# Editing a minibinder against a bacterial Fe-containing alcohol dehydrogenase-like protein

The target is a bacterial Fe-containing alcohol dehydrogenase-like C-terminal domain-containing protein.

Target sequence: MHSMAHQLGSEYDLPHGATNAILLPYVMEFNMEACPEKFANIAKAMGVDTSAAKSIEEAAKMAVDAVRKLSKQVGIPSLKETAFNPADVEKLAEQAMRDVCTGGNPREVTKEDIMNLYMKAYEG

Starting binder: SLSLLAFLANLSPGARSIVKALVELVKENNENYEEVEEEMEEAPEEAKTAEEAIIKIIAISVYYLINS

Structure prediction before any mutation:
């Protein structure tokens, strides 16, 4: 997430807060299957009642859904509403792969994954 | 710190509760919380709105919770 937001700031001079907010639910959805217990704890911290969940994966998805709902309520834009140009997506993904700060992401990440994440955030 | 505390004091009770709960969860799961705290202190200063700052703090919290 940080490397993806960094590339948007470098290429388009976009504010870091705005780019992190735009990307957050998509990055969470990508990672939730790798650490569903951690995501369930995030949902609980956000005030979501996870006791109705039939699986840990369902509880993890509640965290993603909570962030999407909040993002919509506060008016977080899609990348389409920014200076982001989808023609640059492969370049941005290549740069983000080189700028992965920790390799600590719960899932392995490919260039194609990053391209898909950018395009999902673009389509909103 | 004073900047984060001032930001929290100006939130609605519901938003303050969510942010405080996530910050406490990060503290419980990260032995080097002081480094995380600096990043969280910058979120209200960079944001145009309180809502943007809330989402940014949530993003920081999620990052450190899933990578710890």
């Amino acid at each position: 997430m940080h490397s993806m937001a960094h590339q948007l700031g470098s290429e388009y001079d976009l504010p870091h807060g705005a780019t992190n907010a735009i990307l957050l639910p998509y990055v969470m959805e990508f990672n939730m299957e790798a650490c569903p217990e951690k995501f369930a704890n995030i949902a609980k911290a956000m005030g979501v009642d996870t006791s109705a969940a039939k699986s840990i994966e369902e509880a993890a998805k509640m965290a993603v859904d909570a962030v999407r709902k909040l993002s919509k309520q506060v008016g977080i834009p899609s990348l389409k509403e920014t200076a982001f140009n989808p023609a640059d997506v492969e370049k941005l993904a290549e740069q983000a792969m080189r700028d992965v700060c920790t390799g600590g992401n719960p899932r392995e990440v490919t260039k194609e994954d990053i391209m898909n994440l950018y395009m999902k955030a673009y389509e909103g | 710190s004073l900047s984060l505390l001032a930001f929290l004091a100006n939130l609605s009770p519901g938003a303050r509760s969510i942010v405080k709960a996530l910050v406490e969860l990060v503290k419980e799961n990260n032995e080097n919380y002081e480094e995380v705290e600096e990043e969280m202190e910058e979120a209200p200063e960079e944001a145009k709105t309180a809502e943007e700052a809330i989402i940014k703090i949530i993003a920081i919290s999620v990052y450190y919770l899933i990578n710890s």

Every structure and binding outcome here is computed, and none is measured.

## The contact faces of binder helices 2 and 4

Problem: Would A21L+E52V+I55L+V62M be predicted to engage the target better than the baseline, our starting binder?

Solution: No, the baseline is predicted to bind far better. The variant has no reliable pose. Binder A21, in helix 2, rests on target A45, while in helix 4 E52 grazes target A18, I55 meets target A21, L70 and I76, and V62 meets target L24, M28 and I42. Larger residues at 21 or 62 may crowd the interface.

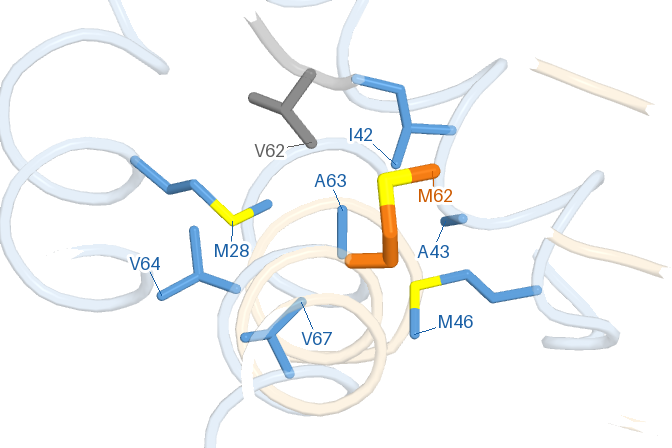
V62M overlaid on the baseline pose near target M28, I42 and M46, with the old side chain gray, the new one orange and target residues blue. Only one of the repeated predictions is pictured each time, with dashes for its possible hydrogen bonds; the text follows the consensus of the predictions, so the two can differ.

Problem: Is I18M+I54Y+L65G predicted to improve on the baseline?

Solution: No, it is a large step backward. No convincing complex emerges. Binder I18 (helix 2) covers target M46; I54 and L65 (helix 4) respectively skim target L70 and rest on I42. Glycine removes that last packing side chain and tends to weaken helices, though any edit could be responsible.

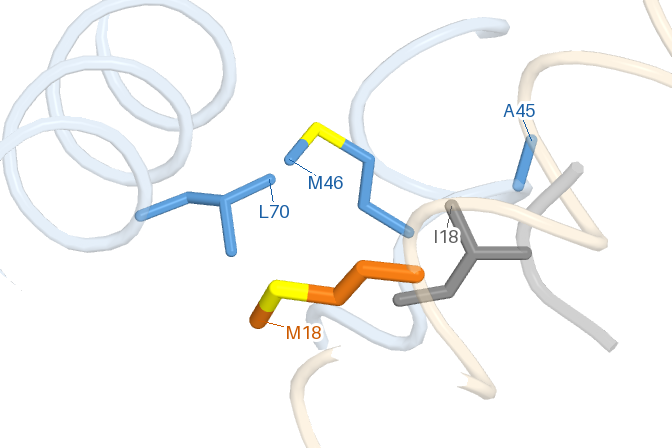
I18M near target A45, M46 and L70.

Problem: Is I55L+S61L predicted to enhance affinity, reduce it or leave it alone?

Solution: It enhances predicted affinity and becomes the baseline. Binder L55 keeps target A21, L70 and I76 and adds S71 and V74, so leucine may fit this largely hydrophobic pocket better. Position 61, also in helix 4, makes no lasting contact either way. Binder Y63 gains a hydrogen bond to target N20's backbone.

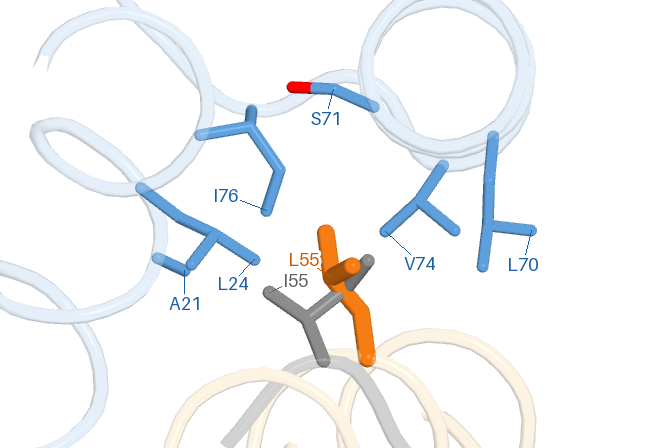
I55L among target A21, L70, S71, V74 and I76.

Problem: Does I18L+I58T+Y64L+I66V hurt predicted binding?

Solution: Yes, severely. The variant finds no dependable placement. Besides reshaping binder I18 over target M46, it trims helix 4: I58 grazes target M46 and L70, Y64 lies against H2, and I66 against M28, N31, F39 and P106. The combined loss of packing surface may be too much.

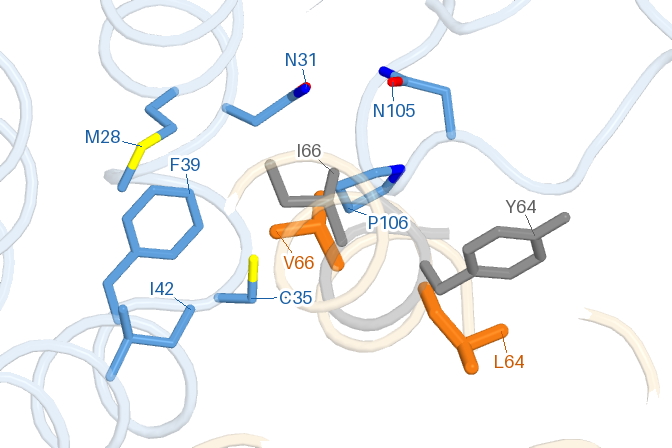
I66V and Y64L, with target M28, N31, F39 and P106.

## From target G17 to I42

Problem: Would E52V+K56D be preferred over the baseline?

Solution: Yes, it is predicted to bind better, and both helix 4 edits stay. Binder E52 only brushes target V74, whereas V52 settles on A18. Binder D56 keeps lysine's contact with target G17 and adds a hydrogen bond to N20. Short side chains plausibly suit this close approach, even though binder L55 loses target S71 and V74 and Y63 loses its N20 bond.

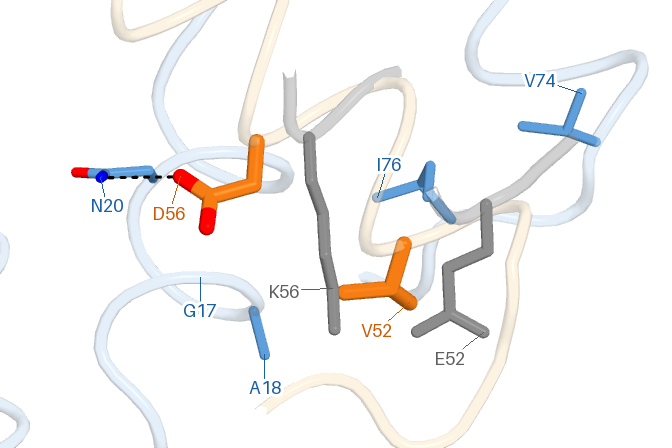
K56D and E52V beside target G17, A18 and N20.

Problem: Is I18L+A21I+V52F+L65N a predicted improvement on the baseline?

Solution: No, it falls far behind. Its pose is unresolved. Binder positions 21 and 52 grow against the target's small A45 and A18, a polar asparagine replaces the leucine on target I42, and the contact with target M46 changes shape. Crowding and lost hydrophobic packing are both plausible.

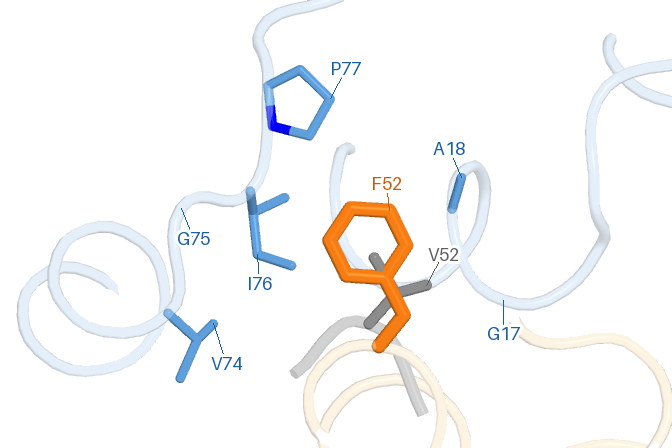
V52F near target G17, A18 and V74.

Problem: How would you categorise Y63H, in helix 4: affinity-enhancing, affinity-reducing or neutral?

Solution: It is predicted to be affinity-enhancing and joins the baseline. Tyrosine touches target H2, L24 and V27, while histidine keeps only H2. This lone edit earns the credit, yet the reduced packing does not explain the gain. A smaller polar ring may simply sit more comfortably beside H2.

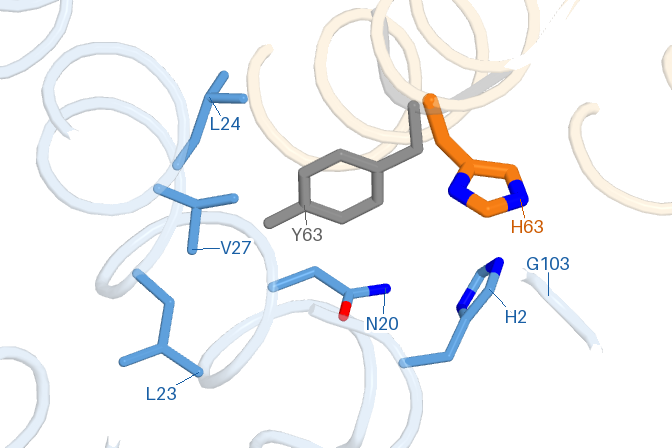
Y63H near target H2, L24 and V27.

Problem: Does L25H+L55W+D56G+I58F hurt the binder's predicted binding?

Solution: Yes, badly. No trustworthy pose remains. Large rings replace binder L55, in the target's A21/L70/I76 pocket, and binder I58, on target L24, and may not fit. Glycine also removes the side chain that bonds to target N20, and histidine replaces helix 2's leucine against target N41.

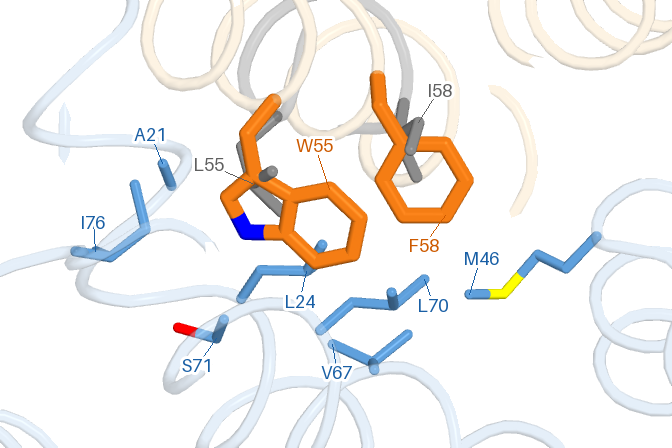
L55W and I58F near target A21, L24, L70 and I76.

Problem: Would L22N+L25G+V62A+L65F engage the target better than the baseline?

Solution: No, the baseline is strongly favored in the prediction. The variant cannot be placed with confidence. Binder L22, V62 and L65 all converge on target I42, with L25 on neighboring N41. Making one polar, shrinking two and enlarging another probably dismantles this hydrophobic cluster.

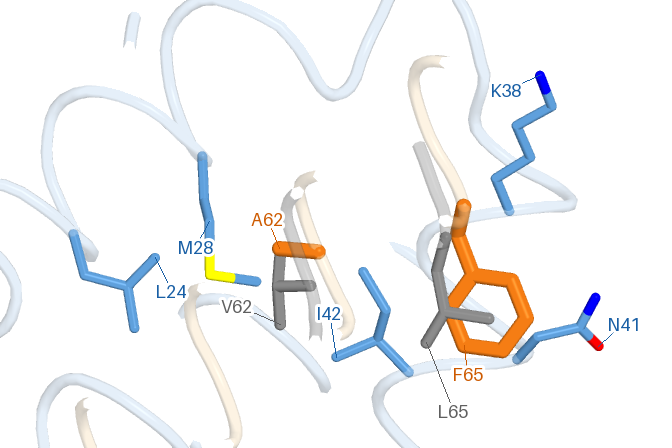
L65F and V62A around target L24, M28 and I42.

## The rim and its surroundings

Problem: Is G14R+K48E+I54L+S68Q expected to improve on the baseline?

Solution: Yes, it is an improvement, and all four edits carry forward. Binder R14 (helix 2), E48 (a loop) and L54 (helix 4) now graze target M46, P15 and L70 respectively, where their predecessors had no stable contact. Terminal Q68 only brushes target K38, losing serine's backbone hydrogen bond. These faint contacts leave the gain largely unexplained.

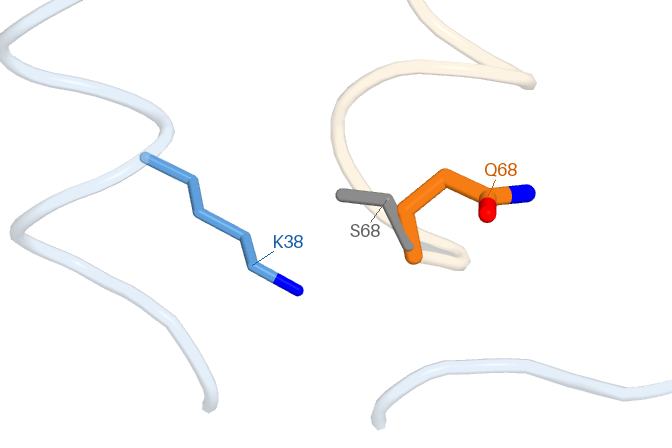
S68Q beside target K38.

Problem: Is E51M+I66W predicted to be affinity-enhancing, affinity-reducing or neutral?

Solution: It is strongly affinity-reducing in the model. At opposite ends of helix 4, binder M51 keeps glutamate's contact with target V74, while W66 retains F39 and P106 but trades N31 and C35 for V27 and M28. Binder A59 leaves target N20, and H63 and N67 reach G104. The bulky ring may be displacing the helix.

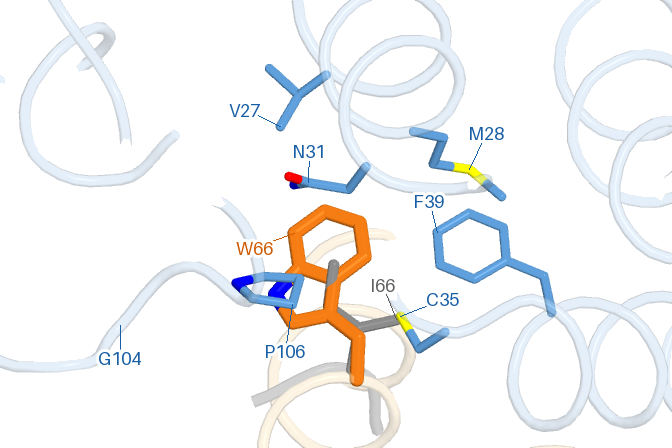
I66W among target V27, M28, F39 and P106.

Problem: Does A9R hurt predicted binding?

Solution: No, it is essentially unchanged, and the baseline stays. Neither side chain at this helix 1 position holds a target contact, so the added charge apparently has no partner there.

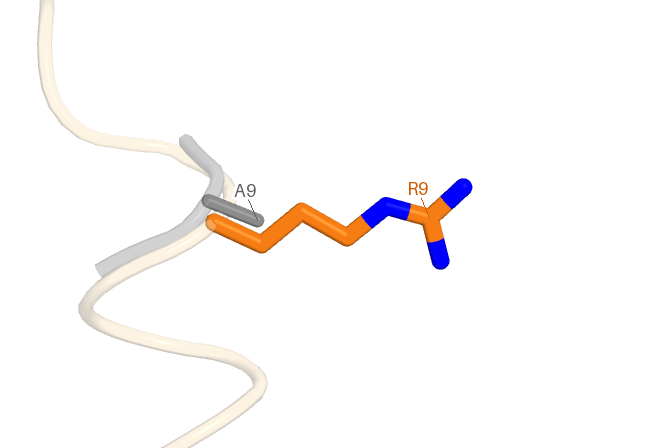
A9R, with no target residue close enough to draw.

Problem: Would N10R+A21G+N30V+E51P be preferred over the baseline?

Solution: Yes, it is predicted to bind better and takes over. Binder G21 only skims target A45, but L25 gains target I42 and A45, and L22 shifts from A45 to M46. Removing a methyl group may let helix 2 settle closer. Binder P51 keeps target V74, and proline often suits a helix's start. Positions 10 (helix 1) and 30 (a loop) remain out of contact.

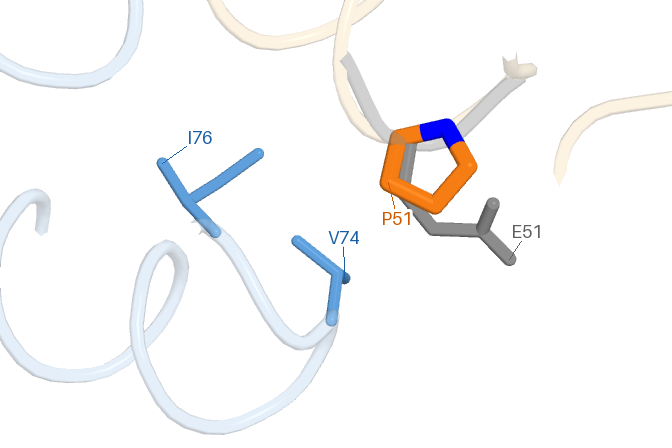
E51P beside target V74 and I76.

Problem: Is V26A+P44I+A50V a predicted improvement on the baseline?

Solution: Yes, and it becomes the new baseline. These positions, in helices 2, 3 and 4, have no persistent target contact before or after, so any effect is presumably indirect. Binder L55 regains target S71 and I66's backbone bonds to target K38, while V62 loses target L24.

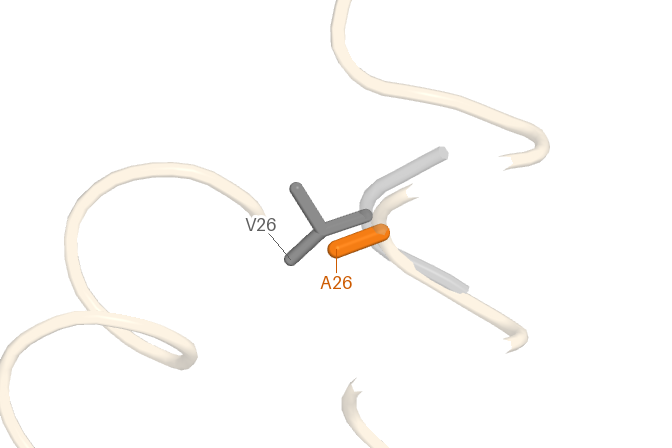
V26A, with no target residue near enough to show.

## The pockets and polar contacts along helix 4

Problem: Does I18K+L25F+L55Y+I66Q enhance, reduce or preserve predicted affinity?

Solution: It reduces it greatly. Binder Y55 spreads further through its pocket, hydrogen-bonding to target S71 and the backbone of V67. But Q66 loses target N31, C35 and the K38 bond, F25 loses target I42, and K18 puts a charge against target M46. Binder R14 also loses a bond the baseline makes to M46's backbone. Extra contacts at one site apparently cannot offset poorer chemistry elsewhere.

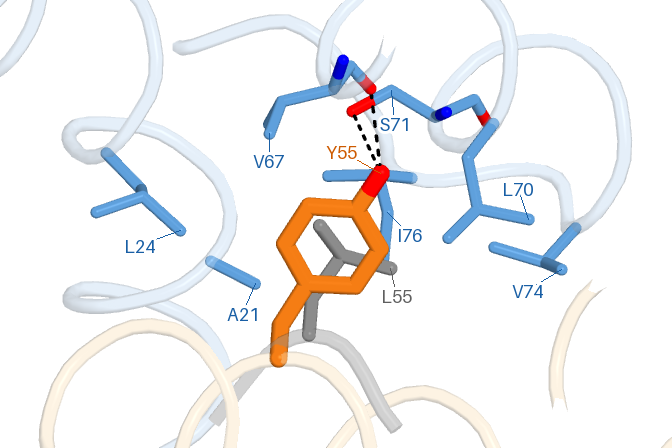
L55Y among target A21, V67, L70 and S71.

Problem: Does A15L+E48Q+I66V+N67S hurt predicted binding?

Solution: No, it is about the same, so the baseline is retained. Binder V66 keeps target C35, F39 and P106 while losing N31 and the K38 bond, suggesting that a smaller hydrophobic residue is tolerated. Binder positions 15 (helix 2), 48 and 67 (loops) still only graze target L70, P15 and G104 respectively.

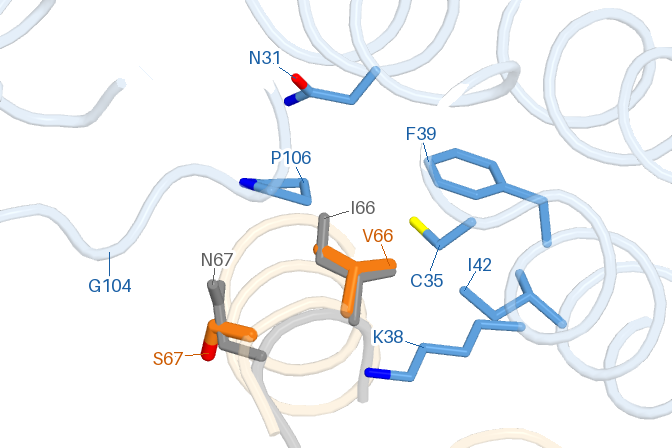
I66V and N67S near target C35, F39, G104 and P106.

Problem: Would D56Y+H63F engage the target better than the baseline?

Solution: No, the baseline is predicted to bind better and stays. Binder Y56 touches target H16, G17 and N20 and bonds to H16, but forfeits aspartate's bond to N20. Binder F63 loses hold of target H2, which histidine by now both packs against and hydrogen-bonds to. Phenylalanine's ring cannot make that bond, though either edit could explain the decline.

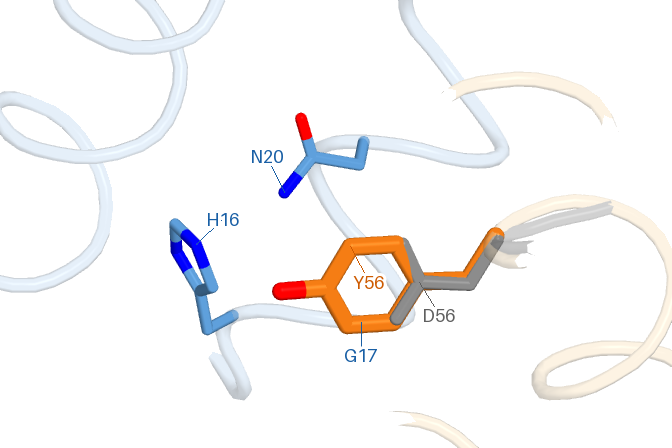
D56Y beside target H16, G17 and N20.

## What this target wants

The best design is the candidate that added V26A+P44I+A50V, with a confidently modelled interface and far better predicted binding than the start.

Final binder: SLSLLAFLARLSPRARSIVKGLVELAKENVENYEEVEEEMEEAIEEAETVPVALLDIIAILVHYLINQ

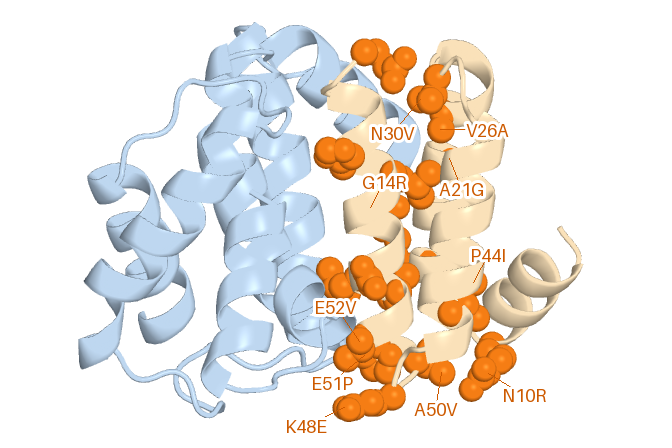
The whole final complex, target pale blue and binder pale orange, with side chains that differ from the start as orange spheres.

The predictions favor medium-sized aliphatic side chains at the core. On binder helix 2, I18, L22 and L25 cover target N41, I42, A45 and M46, with a tiny residue at 21. On helix 4, V52 meets target G17 and A18, L55 fills the A21/S71/I76 pocket, I58 and A59 cover L24, and V62 and L65 share I42. Isoleucine at binder 66 reaches target C35, F39 and P106, and valine appears acceptable.

Around that core, the predictions favor well-placed polar groups: binder D56 for target N20, H63 for target H2, and R14 for target M46's backbone. Histidine over tyrosine at 63 is the only gain isolated to one edit.

They disfavor candidates with large rings at binder 52, 55, 56, 58 or 66, bigger residues at 21, or glycine or polar replacements for the leucines around target I42. Those warnings come from combined edits, so they mark risks without assigning individual blame.